# Reading a nanobody interface with a DUF192 protein

The starting design is a 122-residue nanobody that rests all three CDR loops against a DUF192 domain-containing protein from Methylophilus. The structures and effects described here are a model's predictions, and none has been verified by experiment.

Target sequence: MKVMILHSQRTIVSTLNVAEGYFSRLRGLMFRKALNSGEGLLIKPCKQIHTHFMRFPIDAIFMDHKNVVIHIEHGLRPWKITPFYKQALSVLEVNQGCAVDINLGDTLEIVK

Starting nanobody: QVQLVESGGGSVQPGESLRLSCQASGRNSNLIVMAWYRQAPGKQRELVARIAYNGNTDYGDSAWGRFTISRDNTRNTVYLQMTSLNVEDTAVYYCNGIGFPYDDDGGFAEYWGRGTQVTVSS

The two are predicted to dock like this:
């Protein structure tokens, strides 16, 4: 599965993993040494994330039920807890810097 | 909802040891991260140690290899073994944990115990 920015058709994730279960959503990217190039994790449902036991910073893209971007945490460091975003329904986690071309109000499309 | 109950605090002399315990109870008490924080009079609360469900640990600067965190997942209990205590270790020690709330609203819940006093005095 891939994630693309709708208006530009730019691919931002070429290898998407999805965390929908209770423990997979809690774990997120804990204990991992890195995300590979083009790798992303979609956590759903999700309105808030933590980075406890993470080993690298990330960009975290909060989206509503239509995959419209409502907030972006750029360079979120380990050992943090984000605010609760009540309008969010999912969060896409990517390597730091991968969200630089994404703006609030953009729609992300999950394909294949 | 999860409740965290600390025990094992008390008064000791410099150089002595204490073991703190914290038991998690209630629904969703399988916390993914548990931790000990402390707050000395007039200071900000600081991390002592954290432990994940799989046993991975992270220690704050104050531990200096003198403190060991461990957990028993069958008892939902986290421990802090403190050795070579000195007067600067005098503080209220708080148990902390992170998991999903009972209602799973898409966020997570952070739980705090009431704290247990540790006093080191000559």
């Amino acid at each position: 599965m891939k994630v693309m920015i709708l208006h530009s058709q730019r691919t931002i994730v070429s290898t998407l993993n999805v965390a929908e279960g209770y423990f997979s959503r809690l774990r997120g990217l804990m204990f991992r040494k890195a995300l590979n190039s083009g790798e992303g994790l979609l956590i759903k449902p999700c309105k808030q994330i933590h980075t406890h036991f993470m080993r690298f910073p990330i960009d975290a893209i909060f989206m509503d039920h239509k995959n419209v971007v409502i907030h972006i945490e750029h360079g979120l460091r380990p050992w943090k807890i984000t605010p609760f975003y009540k309008q969010a329904l999912s969060v896409l986690e990517v390597n730091q810097g991968c969200a630089v071309d994404i703006n609030l109000g953009d729609t992300l499309e999950i394909v294949k | 909802q999860v409740q965290l109950v600390e025990s094992g605090g008390g008064s000791v002399q410099p150089g002595e040891s204490l073991r703190l315990s914290c038991q998690a109870s209630g629904r969703n008490s399988n916390l993914i991260v548990m931790a000990w924080y402390r707050q000395a009079p007039g200071k900000q609360r600081e991390l002592v140690a954290r432990i994940a469900y799989n046993g991975n640990t992270d220690y704050g600067d104050s531990a200096w290899g003198r403190f060991t965190i461990s957990r028993d997942n069958t008892r939902n209990t986290v421990y802090l073994q403190m050795t070579s205590l000195n007067v600067e270790d005098t503080a209220v020690y708080y148990c902390n944990g992170i998991g999903f709330p009972y209602d799973d609203d898409g966020g997570f819940a952070e739980y705090w115990g009431r704290g247990t006093q540790v006093t080191v005095s000559s």

Numbering runs sequentially along each chain, rather than by an antibody scheme. CDR1 meets the target's L26, R27, M30, H52 and F53. CDR2 covers the target's aromatic F31, F53 and W79. CDR3 reaches from the target's helical Y22, R25 and L26 to its loop residues K47 through H50, H52 and F84.

Every replacement is in the nanobody. Each mutant is made from, and compared with, the parent sequence, meaning the best design so far.

## Mutant 1

R to I at position 50 accompanies G to Y at 107. R50, in CDR2, lies against target F53 and W79; G107, in CDR3, grazes target Q48 and F84. Does the pair tighten or loosen the modelled complex?

Prediction: It loosens the complex. The model finds no reliable placement for this nanobody, so contacts cannot show which replacement is responsible.

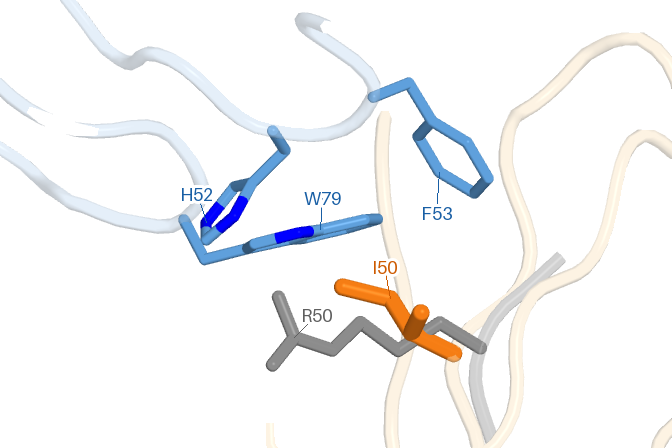
R to I at 50 near target H52, F53 and W79, with the old side chain gray, the new one orange and target residues blue. The close-ups each come from a single predicted structure, whose polar contacts are dashed; some don't hold up in repeat predictions, and the text doesn't count them.

## Mutant 2

D to S at position 58 joins G to S at 107. D58 touches target F53 and W79, while G107 makes only glancing contact. Is the target predicted to be held more firmly?

Prediction: No, about as firmly. S58 keeps only W79, S107 meets F84, and nanobody F100 gains a backbone hydrogen bond to target Y22. Small losses and gains may cancel.

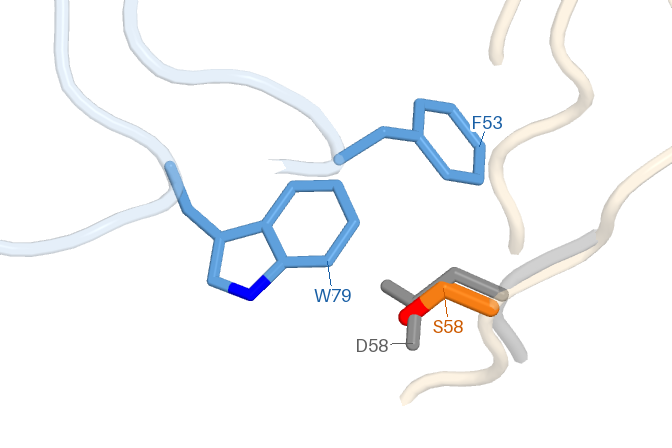
D to S at 58, with target F53 and W79.

## Mutant 3

N to D at position 28 comes with F to H at 100. N28, in CDR1, brushes target Y22; F100, in CDR3, rests on target Y22, R25 and L26. Is this mutant expected to at least match the parent sequence?

Prediction: Yes, it roughly matches it. D28 has no lasting contact. H100 touches Y22 and L26 and hydrogen-bonds to R25 and, through the backbone, Y22. Polar bonds may compensate for a less hydrophobic ring.

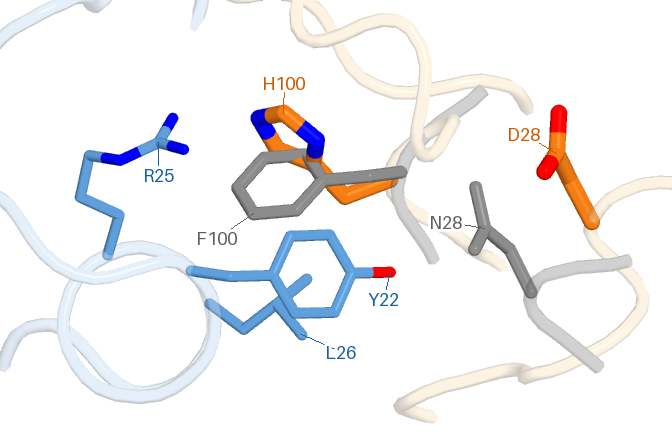
F to H at 100 and N to D at 28, with target Y22, R25 and L26.

## Mutant 4

N to I at position 56 is paired with F to L at 108. N56 touches target F31 and F53. F108 sits against target Q48, I49 and H50, with a backbone hydrogen bond to Q48. Is the predicted binding stronger or weaker?

Prediction: Much stronger, and this becomes the parent sequence. Both positions keep their partners, while nanobody Y53 gains target F23 and nanobody I98 gains target I81. Isoleucine plausibly suits the aromatic patch better than a polar amide, and leucine may settle more easily than a ring. Their contributions cannot be separated.

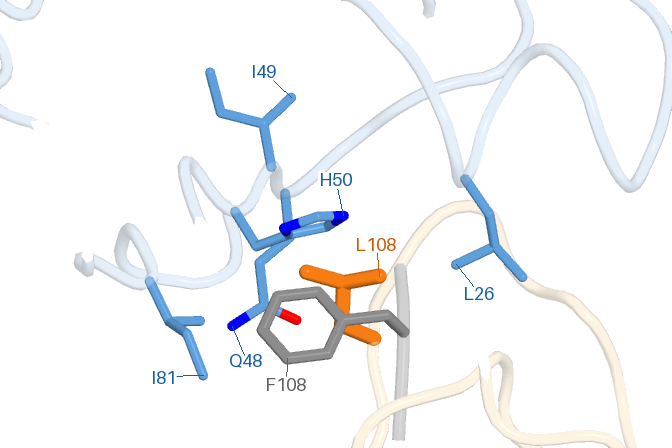
F to L at 108, with target L26, Q48, I49, H50 and I81.

## Mutant 5

N to V at position 28 joins A to I at 52. N28 skims target Y22, and A52 nestles against target F31 and F53. Does the modelled complex tighten or loosen?

Prediction: It loosens greatly, and no dependable arrangement emerges. Isoleucine may be too large for the space alanine occupies, though V28 could contribute.

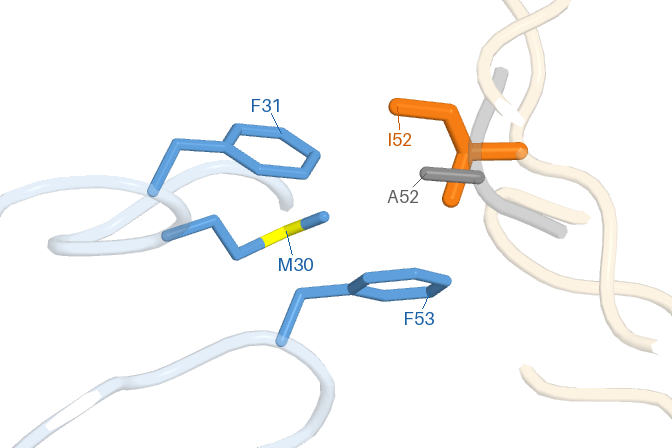
A to I at 52, with target M30, F31 and F53.

## Mutant 6

D to L at position 58 accompanies F to I at 100. D58 contacts target F53 and W79; F100 contacts target Y22, R25 and L26. Do these leave the target more firmly bound in the model?

Prediction: No, less firmly. L58 loses F53, I100 loses R25, and nanobody I98 leaves target I81. Short, branched isoleucine may cover the helix less well.

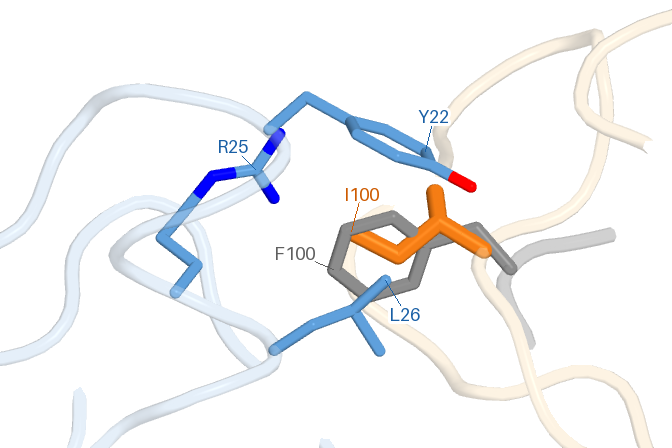
F to I at 100, with target Y22, R25 and L26.

## Mutant 7

R to L at position 50 comes with I to L at 56. Both old residues touch target F53, with R50 also meeting W79 and I56 meeting F31. With the parent sequence as the bar, does predicted binding clear it?

Prediction: No, it falls far short. Both leucines keep those partners, although nanobody V33 loses target H52. The contacts hardly explain so large a drop.

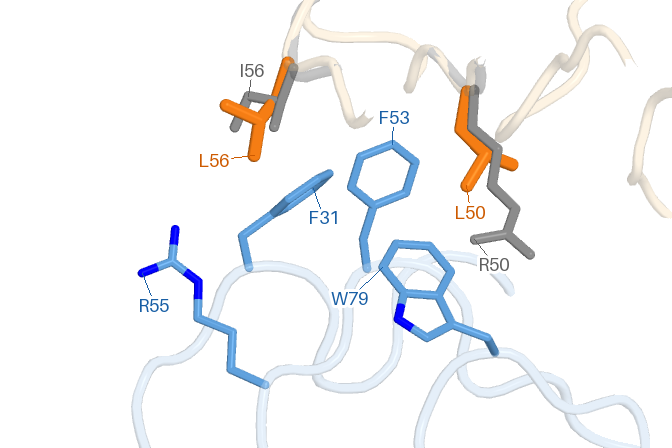
R to L at 50 and I to L at 56, with target F31, F53, R55 and W79.

## Mutant 8

R to S at position 50 joins D to E at 105. R50 lies along target F53 and W79, and D105 touches target F84. Is this a stronger or weaker binder in the model?

Prediction: Weaker. S50 keeps its neighbors and nanobody I32 gains target R27, but E105 leaves F84 and merely grazes K47. Arginine's flat, charged tip may suit the aromatic rings in a way that serine, leucine and isoleucine cannot.

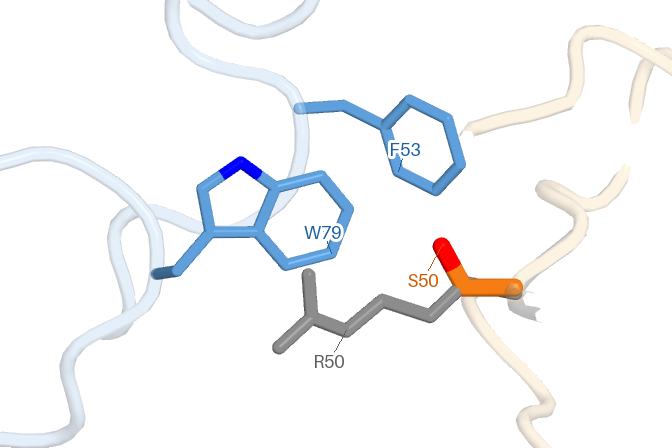
R to S at 50, with target F53 and W79.

## Mutant 9

D to W at position 104 is paired with D to M at 105. D104 forms a salt bridge with target R25, and D105 rests on target F84. Does the computed complex tighten or loosen?

Prediction: It loosens greatly. W104 touches R25 and P45, while M105 only brushes K47 and F84. Hydrophobic bulk probably cannot make up for the lost charge pair.

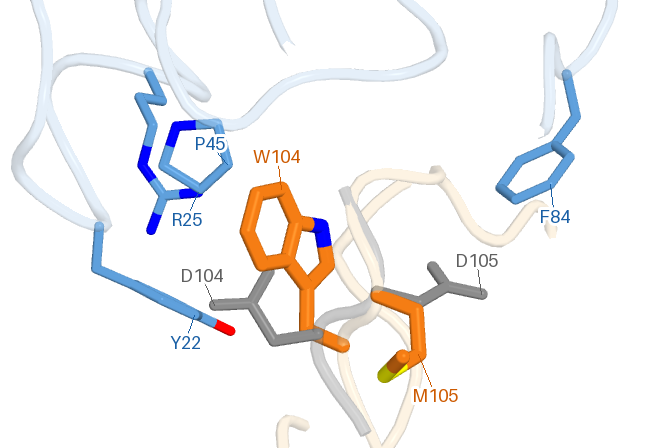
D to W at 104 and D to M at 105, with target Y22, R25, P45 and F84.

## Mutant 10

N to D at position 28 accompanies I to P at 32. N28 grazes target Y22; in this parent sequence, I32 touches target F23, L26 and M30. Should we expect a firmer hold?

Prediction: No, a less firm one. D28 meets Y22 and nanobody F100 gains a backbone hydrogen bond there, but P32 loses M30 and nanobody I98 loses target I81. Because D28 appeared in a neutral mutant, the short, rigid proline is the likelier cause.

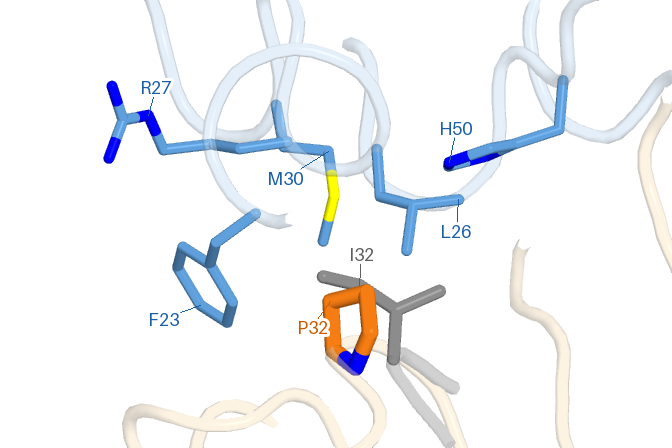
I to P at 32, with target F23, L26, R27, M30 and H50.

## Mutant 11

S to A at position 29 joins F to M at 100. S29 has no persistent target contact, while F100 covers target Y22, R25 and L26. Is predicted binding at least as good as before?

Prediction: Yes, it is better, and this becomes the parent sequence. M100 keeps those partners, A29 stays off the target, and nanobody I32 gains target R27. Flexible methionine may follow the helix better than a ring, though A29 could help indirectly.

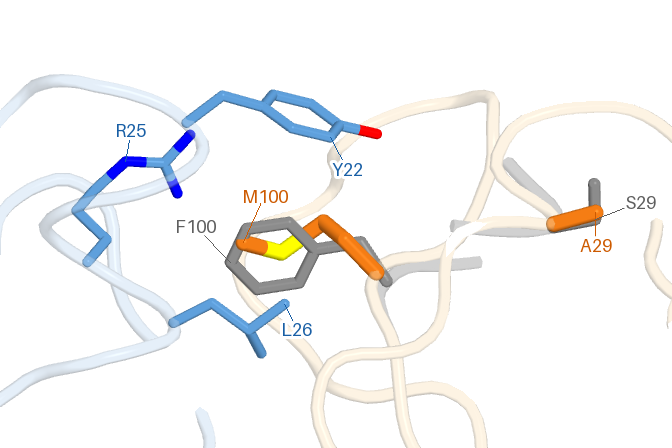
F to M at 100 and S to A at 29, with target Y22, R25 and L26.

## Mutant 12

T to H at position 57 comes with L to I at 108. T57 skims target F53. L108 contacts target Q48, I49 and H50, its backbone hydrogen-bonding to Q48. Is modelled binding stronger or weaker?

Prediction: Stronger, and both replacements enter the parent sequence. H57 still only skims F53. I108 keeps the hydrogen bond and trades H50 for I81. Nanobody I98 picks up target H50 and E110 picks up target I81, while D58 leaves target F53 and W79. The gain may come from CDR3 seating more snugly.

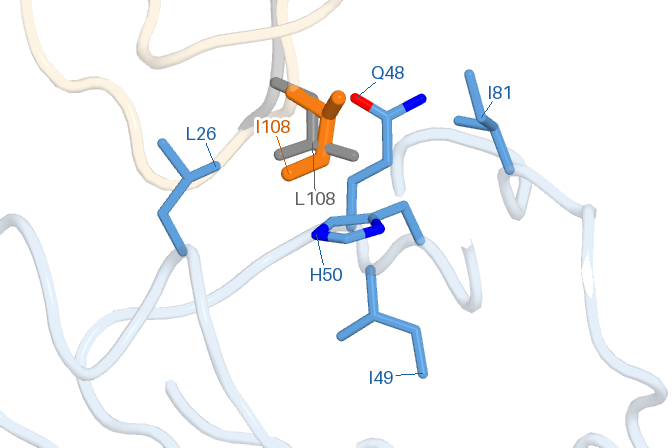
L to I at 108, with target L26, Q48, I49, H50 and I81.

## Mutant 13

M to Q at position 100 accompanies G to Y at 106. M100 now touches target Y22 and L26; G106 pairs backbone to backbone with target K47 and Q48. Does the modelled complex tighten or loosen?

Prediction: Neither, so the parent sequence stays. Q100 loses L26. Y106 preserves the backbone bonds and lies against target P45, C46, K47 and L89, perhaps offsetting that loss.

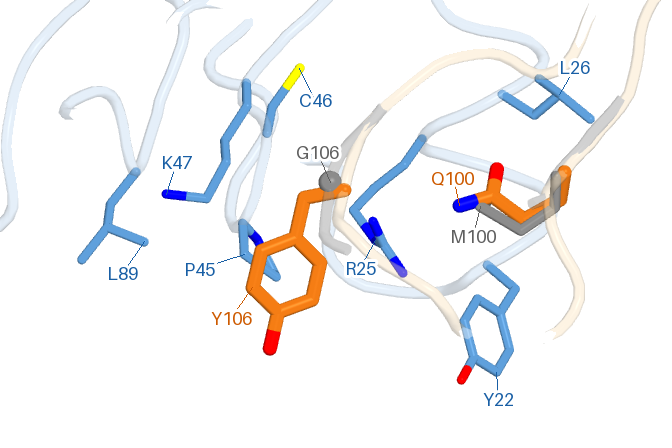
G to Y at 106 and M to Q at 100, with target Y22, R25, L26, P45, C46, K47 and L89.

## Mutant 14

A to L at position 52 joins I to Y at 108. A52 abuts target F31 and F53; I108 abuts target Q48, I49 and I81. Does the model have the target bound more firmly?

Prediction: No, far less firmly, with no trustworthy binding geometry. Both replacements add bulk, and either could crowd the interface.

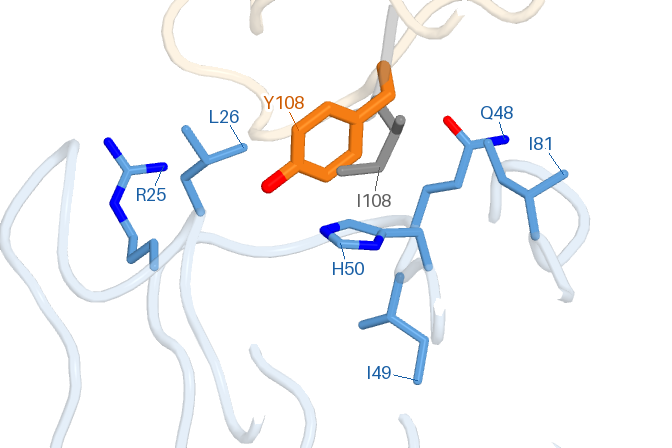
I to Y at 108, with target R25, L26, Q48, I49, H50 and I81.

## Mutant 15

M to F at position 100 and I to F at 108 restore the starting rings. M100 touches target Y22 and L26, and I108 touches target Q48, I49 and I81. Does predicted binding measure up to the parent sequence?

Prediction: No, it falls far short. F100 adds target F23, and F108 adds target L26 and H50. Extra contacts need not mean a better fit: the rigid rings may crowd the space around L26.

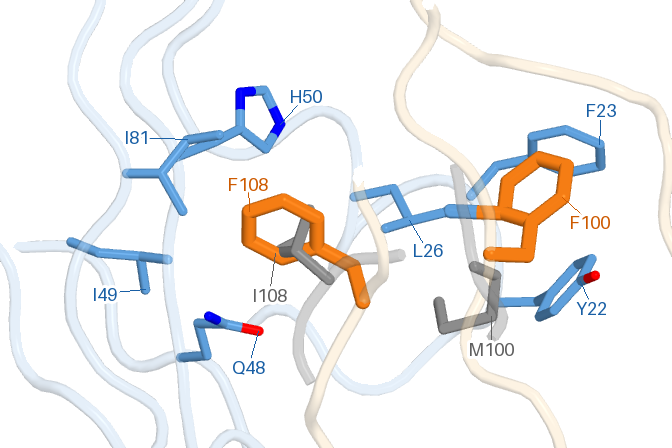
I to F at 108 and M to F at 100, with target Y22, F23, L26, Q48, I49, H50 and I81.

## Mutant 16

I to P at position 32 is paired with M to F at 100. I32 spans target L26, R27 and M30, and M100 meets target Y22 and L26. Is the expected binding stronger or weaker?

Prediction: Much weaker. F100 adds R25, but P32 retains only L26 and nanobody Y53 loses target F23. Proline again seems to cover the helix poorly, and undoing the methionine may add to the cost.

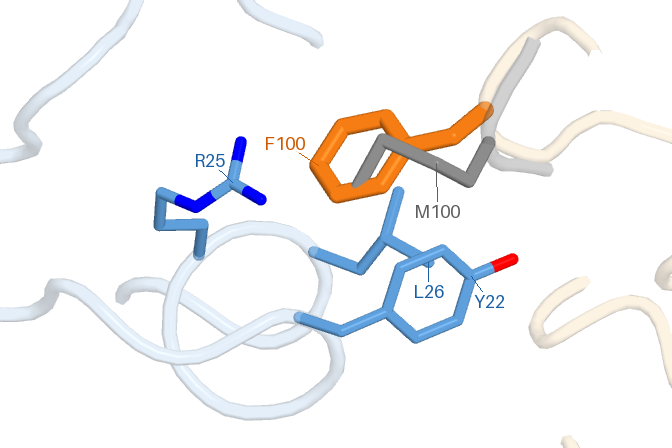
M to F at 100, with target Y22, R25 and L26.

## Mutant 17

I to A at position 98 accompanies G to V at 106. I98 rests on target H50 and H52, while G106 makes backbone bonds to target K47 and Q48. Does the computed complex tighten or loosen?

Prediction: It loosens. A98 only grazes H52. V106 keeps the backbone bonds and touches target P45, C46, K47 and F84. Nanobody D105 shifts from target F84 to Y22 and R25, and D104 loses its salt bridge. In CDR1, V33 gains target W79 while I32 loses target R27. A gap at 98 and a displaced loop may both contribute.

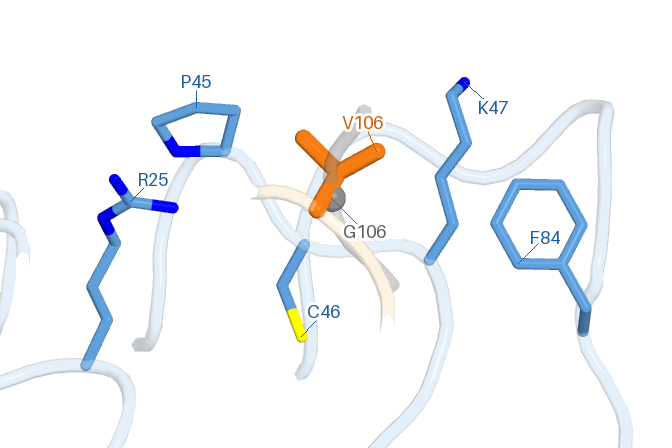
G to V at 106, with target R25, P45, C46, K47 and F84.

## Mutant 18

N to K at position 30 joins I to N at 51. N30 brushes target Y22, and I51 brushes target F53. Is a firmer hold predicted?

Prediction: No, a weaker one. K30 makes no lasting contact, and N51 still brushes F53. The contacts explain little, although position 51 usually supports the nanobody's core, where a polar residue may be costly.

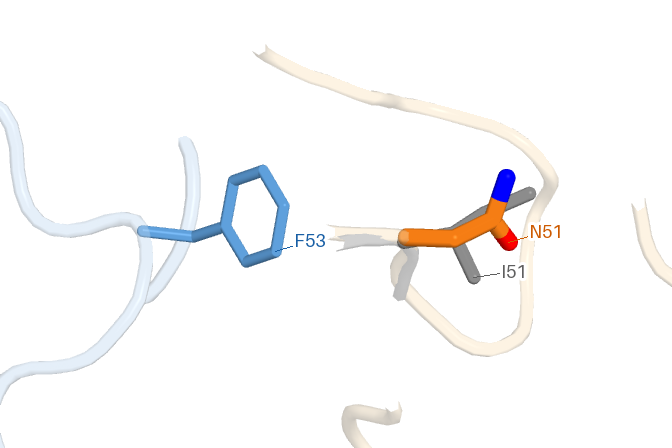
I to N at 51, with target F53.

## The resulting design

Mutant 12 is the best overall. It carries A29, I56, H57, M100 and I108, and is predicted to bind far better than the starting design, with a confidently modelled interface.

Final sequence: QVQLVESGGGSVQPGESLRLSCQASGRNANLIVMAWYRQAPGKQRELVARIAYNGIHDYGDSAWGRFTISRDNTRNTVYLQMTSLNVEDTAVYYCNGIGMPYDDDGGIAEYWGRGTQVTVSS

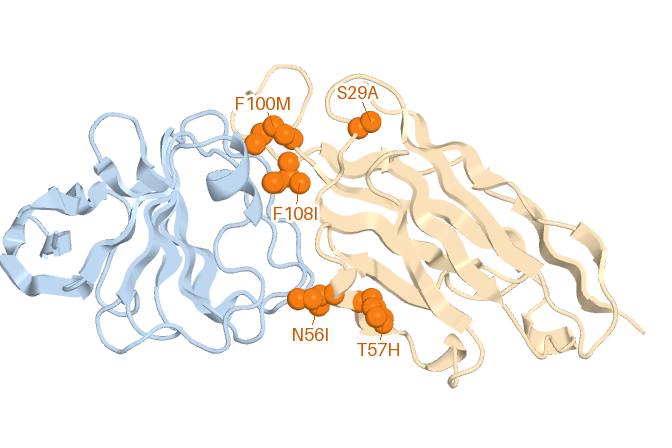
The whole final complex, with the target pale blue, the nanobody pale orange and side chains that differ from the start as orange spheres.

## What this target wants

Because replacements come in pairs, preferences at single positions remain inferences. Against the target's F31, F53 and W79, the predictions favor a CDR2 with small A52, hydrophobic I56 and R50. Along the target's helix, they favor I32 and flexible M100 at L26, with acidic D104 paired to R25.

At the target's loops, they favor I98 against H50 and H52, D105 beside F84, and a medium-sized aliphatic residue at 108, with isoleucine in the best design. Backbone hydrogen bonds from nanobody positions 106 and 108 hold the target's K47 and Q48.

The predictions argue against enlarging nanobody position 52, placing rings at 108, returning to phenylalanine at 100, putting proline at 32, shrinking 98, or giving up R50 or the salt bridge. A close fit appears to matter more than added bulk.